# Side-chain swaps in a nanobody against a Mycobacteriaceae transposase

The target was a transposase from Mycobacteriaceae, possibly a single domain of it.

Target sequence: MPFLGCDHGSVAVGGLPEIDVARVQRWCAGQVPEHVRDQVRVECDVAPRHLTICECRPPWREDFGPDWTRFPIARLHYTKATGLWTLYWRDSNEKYHRYAPLDPSPQVQDLLDYLDARADPIFWG

Starting nanobody, numbered sequentially rather than by an antibody scheme: DVQLQASGGGSVQAGGSLRLSCVASQNINSFSIMGWYRQVPGSQRERVALIVKDNSAYAGSVEGRFTISRDNAKNSIYLQMNNLKPEDSAVYYCRARGSGAYWGQGTQVTVSS

The predicted pose of the binder on its target:
Amino acid sequence: MPFLGCDHGSVAVGGLPEIDVARVQRWCAGQVPEHVRDQVRVECDVAPRHLTICECRPPWREDFGPDWTRFPIARLHYTKATGLWTLYWRDSNEKYHRYAPLDPSPQVQDLLDYLDARADPIFWG
Amino acid sequence: DVQLQASGGGSVQAGGSLRLSCVASQNINSFSIMGWYRQVPGSQRERVALIVKDNSAYAGSVEGRFTISRDNAKNSIYLQMNNLKPEDSAVYYCRARGSGAYWGQGTQVTVSS
């Protein structure tokens, strides 16, 4: 039987282009050097129409239990009718807004490249 | 209609330096991402360097050797390539992302050992 392990909330959900989902997951895995993976991870939560990139950290205190925290950094929304990916940011009230400085792109890599450049602290701050 | 003109390629010996230039037909502040890509025949284009506002990102194979920069007054971005290696030989393209993706024509870089 294949392993059914959940690694911090990642779920495979249909409706998104599988090649793009794999690209985002590989990008997330590459964000953290191997030697620090027990201190911080970057993971991708899969939903029917979007991917949410999360920074994950181990619990600060033992009395908070063994579960890692998951802090959403950014959301990548896929619009099936146009084939475009749109970058979203999350405000302090946990509501997502389209990130206007970056136009939607048919290549999800454009959104990942923008995040890599670290140009806007709203994602990495 | 956006036009990008790349220049500055040439032939150098390993260890040498080149500086590529890319001039845009409109104000480069209107682009959310600009960058340099390269392509070896038979392969897909690969990202070399990006610039977003004042921030830069690089491919691991060139980090520490290449520097991307911009000059708003000249509507240009540049790629300073130092300590060149034969594996850096490729056609280099500049790219700008605004409402769509725009590519310059290629400029050949050839590094001989």
């Amino acid at each position: 039987m294949p392993f059914l392990g959940c690694d911090h909330g990642s779920v495979a959900v249909g409706g998104l282009p599988e090649i793009d989902v794999a690209r985002v997951q590989r990008w997330c895995a590459g964000q953290v050097p191997e030697h620090v993976r027990d201190q911080v991870r970057v993971e991708c939560d899969v939903a029917p129409r979007h991917l949410t990139i999360c920074e994950c950290r181990p619990p600060w205190r033992e009395d908070f239990g063994p579960d890692w925290t998951r802090f959403p950094i950014a959301r990548l929304h896929y619009t099936k009718a146009t084939g475009l990916w749109t970058l979203y940011w999350r405000d302090s009230n946990e509501k997502y807004h389209r990130y206007a400085p970056l136009d939607p792109s048919p290549q999800v890599q454009d959104l990942l490249d923008y995040l890599d450049a670290r140009a806007d602290p709203i994602f990495w701050g | 209609d956006v036009q990008l003109q790349a220049s500055g390629g040439g032939s150098v010996q390993a260890g040498g330096s080149l500086r590529l230039s890319c001039v845009a037909s409109q104000n480069i502040n209107s682009f959310s991402i600009m960058g340099w890509y390269r392509q070896v025949p038979g392969s897909q284009r690969e990202r070399v360097a990006l610039i977003v506002k004042d921030n830069s990102a690089y491919a691991g194979s060139v980090e520490g050797r290449f520097t991307i920069s911009r000059d708003n007054a000249k509507n240009s971005i540049y790629l300073q390539m130092n300590n060149l290696k034969p594996e850096d030989s490729a056609v280099y393209y500049c790219r700008a992302r605004g409402s769509g993706a725009y590519w310059g024509q290629g400029t050949q870089v050839t590094v001989s050992s």

All structures and binding changes described here were computed from modelled interfaces, and none was measured.

## 1. R95→Y

The R95→Y mutant was expected to be a weaker binder than the reference, meaning the best design so far, here the starting nanobody. In the binder's CDR3 loop, R95 had formed a salt bridge with D110 on a target helix. Tyrosine can donate a hydrogen bond but has no positive charge to offer an aspartate. The mutant could not be placed reliably on the target, so its new contacts were unknown.

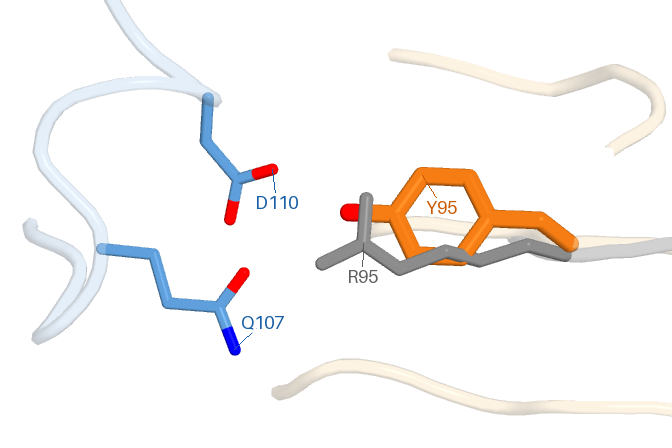
R95→Y laid onto the reference pose near target Q107 and D110, with the old side chain gray, the new one orange and target residues blue. Throughout, dashed lines are the polar contacts of just the one model drawn; the discussion ignores those that don't recur across predictions.

## 2. R95→N/S99→W

The calculation disfavored R95→N/S99→W. Asparagine, short and neutral, could not reproduce the salt bridge to target D110. Farther along CDR3, S99 had only grazed target D103, and tryptophan added a large ring system at that spot. The mutant's binding position was uncertain, and either swap could have been responsible.

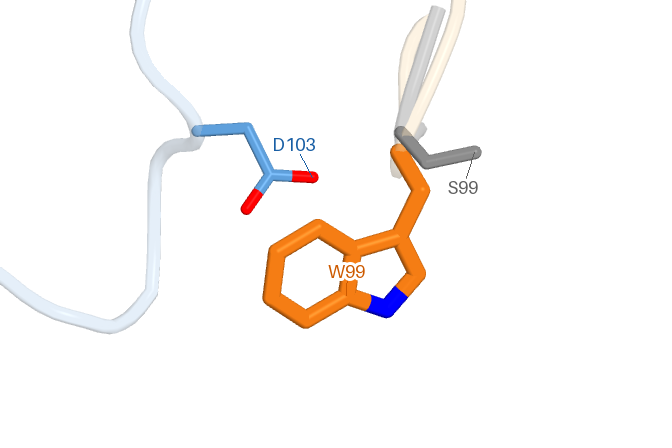
S99→W on the reference pose, beside target D103.

## 3. L50→I/R97→Q

With L50→I/R97→Q, predicted binding was weaker. The binder's L50, in CDR2, had rested against target D113. Its R97, in CDR3, had hydrogen-bonded to the backbone of target P104 while lying against S105 and D110. Isoleucine keeps leucine's hydrophobicity but branches nearer the backbone, while glutamine keeps hydrogen-bond donors but loses charge and reach. No dependable complex emerged to show which change mattered.

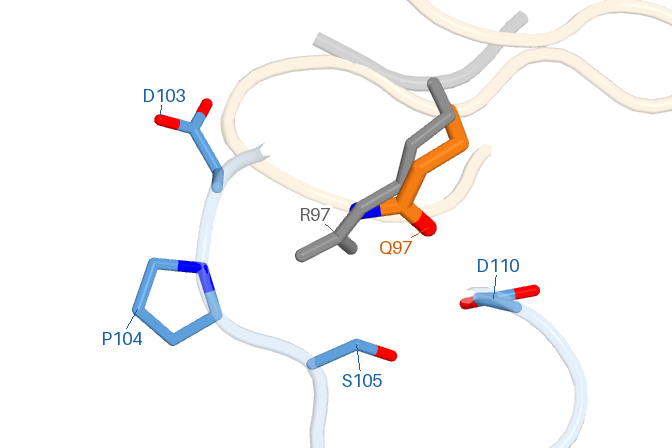
R97→Q with target D103, P104, S105 and D110.

## 4. R97→S/G98→H

The R97→S/G98→H mutant underperformed in silico. Serine was probably too short to reach the target's P104 backbone as arginine had. Next door in CDR3, G98 had made only marginal contact with target D103, and histidine introduced a ring where there had been no side chain. The mutant's placement was unreliable, and the effects of the two swaps could not be separated.

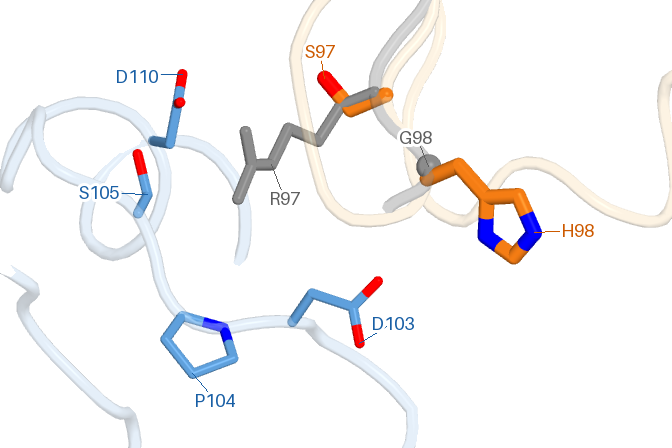
R97→S/G98→H overlaid on the reference pose near target D103, P104, S105 and D110.

## 5. N55→D/G98→N

Together, N55→D/G98→N were expected to hurt binding. In CDR2, N55 had hydrogen-bonded to the backbone of target R118 and nestled against R118 and A119. Aspartate has nearly the same shape, but it lacks the amide hydrogen-bond donor and adds negative charge near an already acidic surface. The second swap removed glycine's flexibility from CDR3. Both were plausible costs, though the model found no convincing arrangement in which to check them.

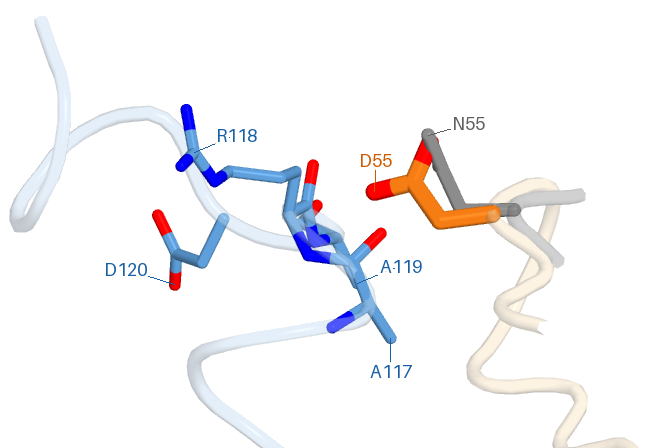
N55→D on the reference pose, with target A117, R118, A119 and D120.

## 6. I33→Y

Predicted binding weakened with I33→Y. The binder's I33, in CDR1, had sat against target L102 and Y114, a hydrophobic patch where a loop meets a helix. Tyrosine is longer, flatter and polar at its tip, so it may have fitted poorly in a space suited to a compact aliphatic group. The mutant's own contacts could not be established.

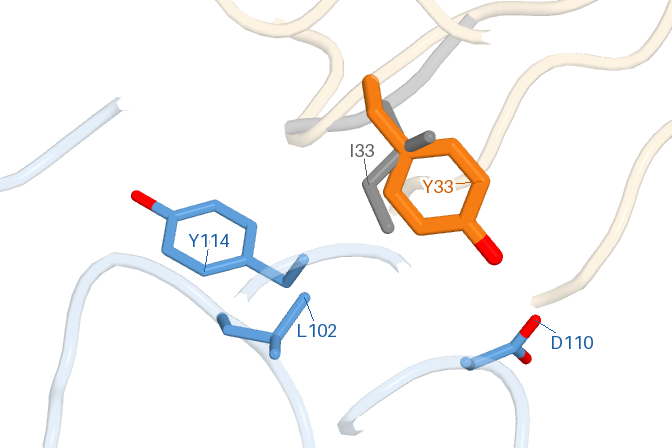
I33→Y overlaid on the reference pose among target L102, D110 and Y114.

## 7. R97→H

On its own, R97→H was disfavored by the calculation. Histidine is shorter than arginine and mostly uncharged at neutral pH, which probably made it a poor substitute for reaching the target's P104 backbone beside acidic D110. No trustworthy pose was obtained. Unlike the earlier paired swaps, this mutant showed that changing position 97 alone could lower predicted binding.

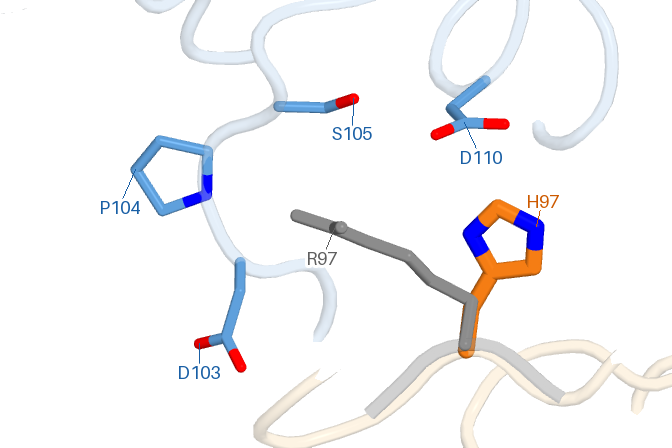
R97→H on the reference pose, near target D103, P104, S105 and D110.

## 8. I33→P

The I33→P mutant was expected to be a weaker binder. Proline offers less surface than isoleucine for covering target L102 and Y114, and its ring restricts the backbone and removes an amide hydrogen. Lost packing or a distorted CDR1 could each have explained the result, but the modelled complex was too uncertain to tell.

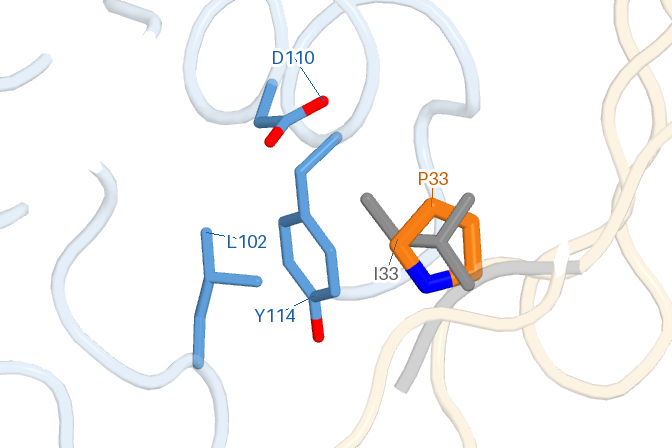
I33→P laid onto the reference pose with target L102, D110 and Y114.

## 9. S32→D/I33→S

In silico, S32→D/I33→S underperformed the reference, which was still the starting nanobody. S32 in CDR1 had merely brushed target P101, L102 and Y114. These swaps put a charge beside that largely nonpolar patch and replaced the isoleucine covering it with a small polar residue. Both ran against the patch's chemistry, although neither was tested alone and the mutant found no well-defined position on the target.

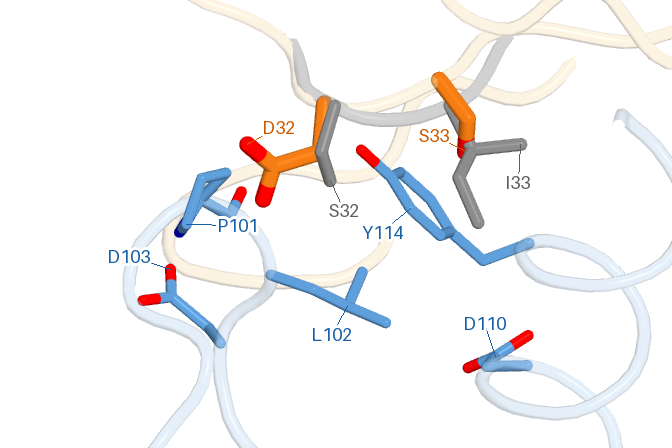
S32→D/I33→S on the reference pose, with target P101, L102, D103, D110 and Y114.

## 10. S32→V/R97→K

The S32→V/R97→K mutant was expected to be a much stronger binder, and it became the reference. Where serine had made only glancing contact, the binder's V32 pressed against target L102 and Y114, adding hydrophobic surface beside I33. K97 kept what arginine had provided: a hydrogen bond to the target's P104 backbone, contact with S105 and D110, and a positive charge on a long chain.

The added packing made valine a tempting explanation for the gain. Because the swaps arrived together, however, neither could be credited individually.

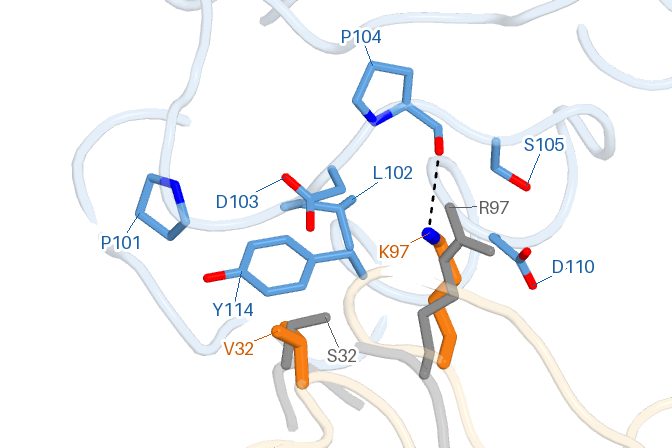
S32→V/R97→K with target P101, L102, D103, P104, S105, D110 and Y114.

## 11. R95→T

Against the new reference, predicted binding was far weaker with R95→T. Threonine has neither the length nor the charge to maintain arginine's salt bridge with target D110, and the mutant could not be positioned with confidence. An aromatic ring, an amide and now a small alcohol had all been disfavored at position 95, the amide as part of a pair. The lost charge pairing was the simplest shared explanation.

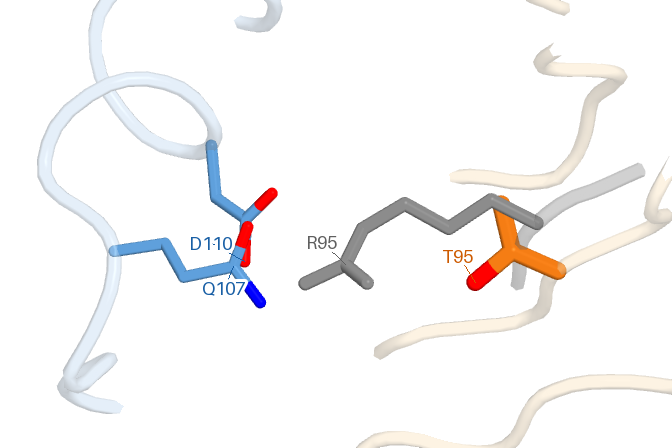
R95→T near target Q107 and D110.

## 12. G100→Q

G100→Q outperformed the reference in silico and was carried forward alongside V32 and K97. Neither glycine nor glutamine at this CDR3 position made lasting contact with the target. Elsewhere, a hydrogen bond between the binder's Y37 and target D113 disappeared. The contacts therefore did not explain the gain. Glutamine may have steadied the loop by limiting its backbone freedom, but that remained a conjecture.

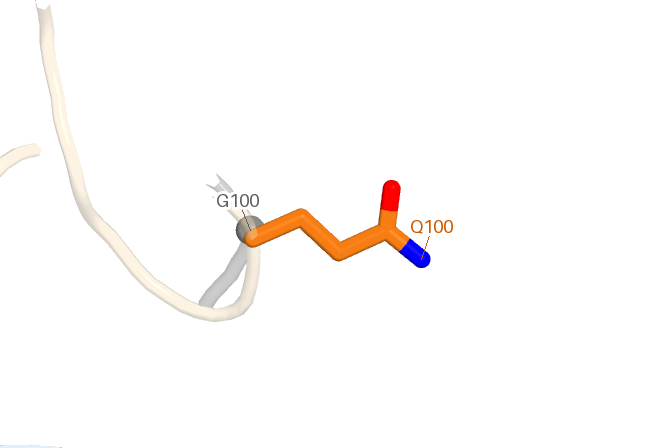
G100→Q in close-up, with no target residue near enough to be drawn.

## 13. G98→D

The calculation strongly disfavored G98→D. Like the glycine it replaced, D98 only skimmed target D103, so the contacts gave no clear reason. Repulsion between the two aspartates was one possibility. Another was that CDR3 needed glycine's flexibility here, which would also fit the earlier histidine and asparagine mutants, although each of those carried a second swap.

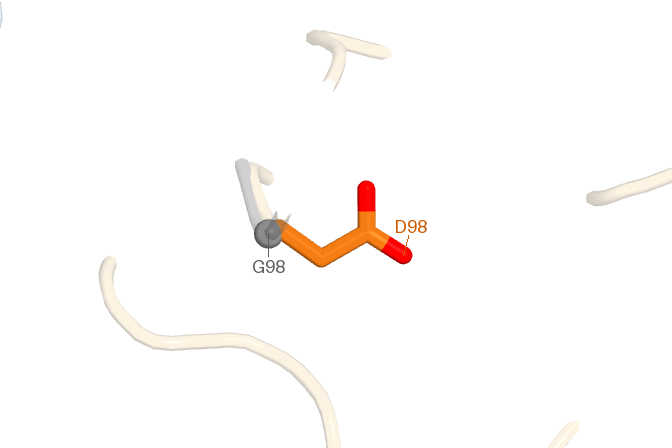
G98→D in close-up, with no target residue within drawing range.

## 14. N55→Q/K97→G

N55→Q/K97→G was expected to hurt binding substantially. In the reference, the binder's N55 hydrogen-bonded to the backbone of target A117 and R118 and lay against A119. Glutamine keeps the amide but extends it by one carbon, possibly spoiling that geometry. Glycine at 97 removed the entire side chain that had reached target P104, S105 and D110. The mutant had no reliable binding mode, and the loss could not be assigned to either swap.

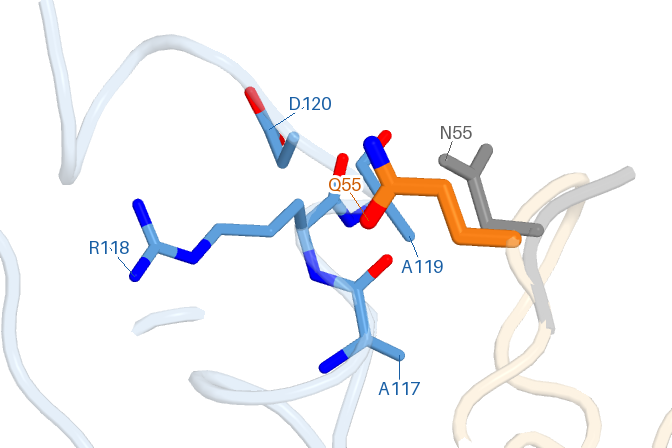
N55→Q overlaid on the reference pose near target A117, R118, A119 and D120.

## 15. K97→T

The K97→T mutant fell far short of the reference in silico. Threonine can donate a hydrogen bond, but its hydroxyl sits close to its own backbone and probably could not span the gap to target P104. It also offered no charge to complement target D110. The model left the mutant's placement unresolved.

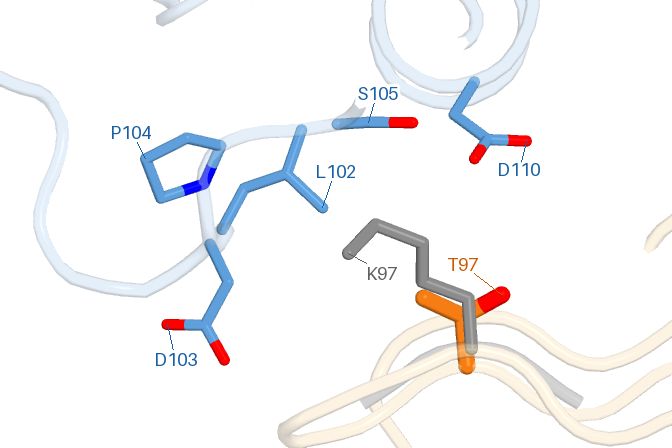
K97→T with target L102, D103, P104, S105 and D110.

## 16. K97→F

With K97→F, predicted binding was much weaker. Phenylalanine supplied bulk, but its ring could neither replace lysine's hydrogen bond to the target's P104 backbone nor balance the charge of D110. No credible complex was found. Across the residues tried at position 97, only arginine and lysine appeared in designs that served as the reference, suggesting a need for both reach and positive charge.

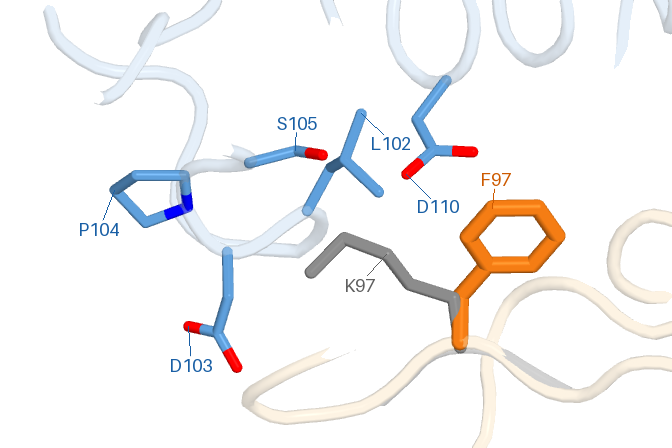
K97→F on the reference pose, near target L102, D103, P104, S105 and D110.

## 17. L50→P/V52→F

The L50→P/V52→F mutant was expected to be a far weaker binder. In CDR2, L50 had leaned on target D113, while V52 had fitted against Y114, A117 and A119. Proline could have disrupted the strand carrying these binder residues, and phenylalanine could have crowded a space filled by valine. With both swaps present and the pose in doubt, neither explanation was established.

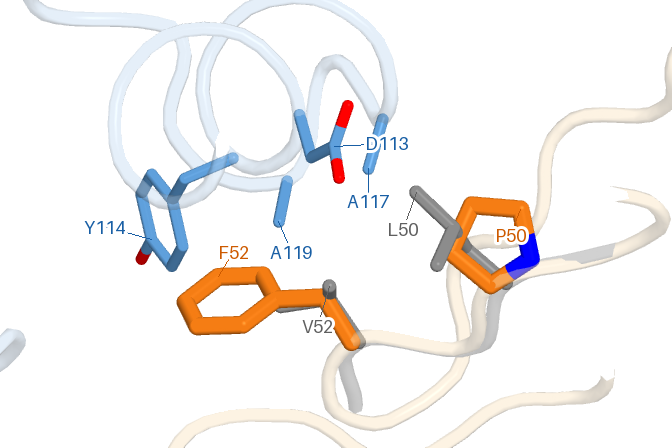
L50→P/V52→F laid onto the reference pose with target D113, Y114, A117 and A119.

## The resulting design and what the target favors

The best design overall was mutant 12, carrying S32→V/R97→K/G100→Q. Its predicted binding was far stronger than that of the starting nanobody, although its interface was modelled with only moderate confidence.

Final sequence: DVQLQASGGGSVQAGGSLRLSCVASQNINSFVIMGWYRQVPGSQRERVALIVKDNSAYAGSVEGRFTISRDNAKNSIYLQMNNLKPEDSAVYYCRAKGSQAYWGQGTQVTVSS

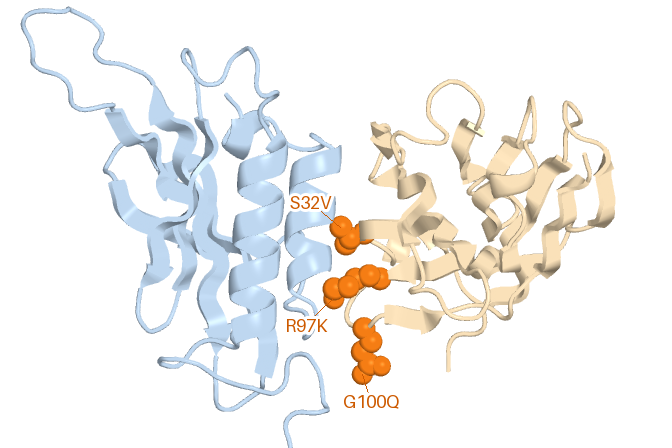
The whole final complex, with the target pale blue, the binder pale orange and the side chains that differ from the start as orange spheres.

The predictions favored long, positively charged side chains facing the target's acidic helix. The binder's R95 paired with D110, and its framework residue R47, never varied, formed salt bridges with D113 and D116. Lysine or arginine at binder position 97 lay against D110 and reached the backbone of target P104.

Around target Y114, they favored compact hydrophobic residues. The binder's V32 and I33 covered L102 and Y114, while V52 met Y114, A117 and A119, and L50 rested on D113. Small polar residues served the flanking target backbone and loops: N55 hydrogen-bonded to A117 and R118, and S99 made a backbone hydrogen bond with D103. Glutamine was preferred to glycine at binder position 100, for reasons the contacts did not reveal.

The changes most clearly worth avoiding, according to the predictions, were neutral residues at binder positions 95 or 97, tyrosine or proline at 33, and aspartate in place of G98. Swaps at 50, 52, 55 and 99 were disfavored only in combination with others, so the case for preserving those residues was less certain.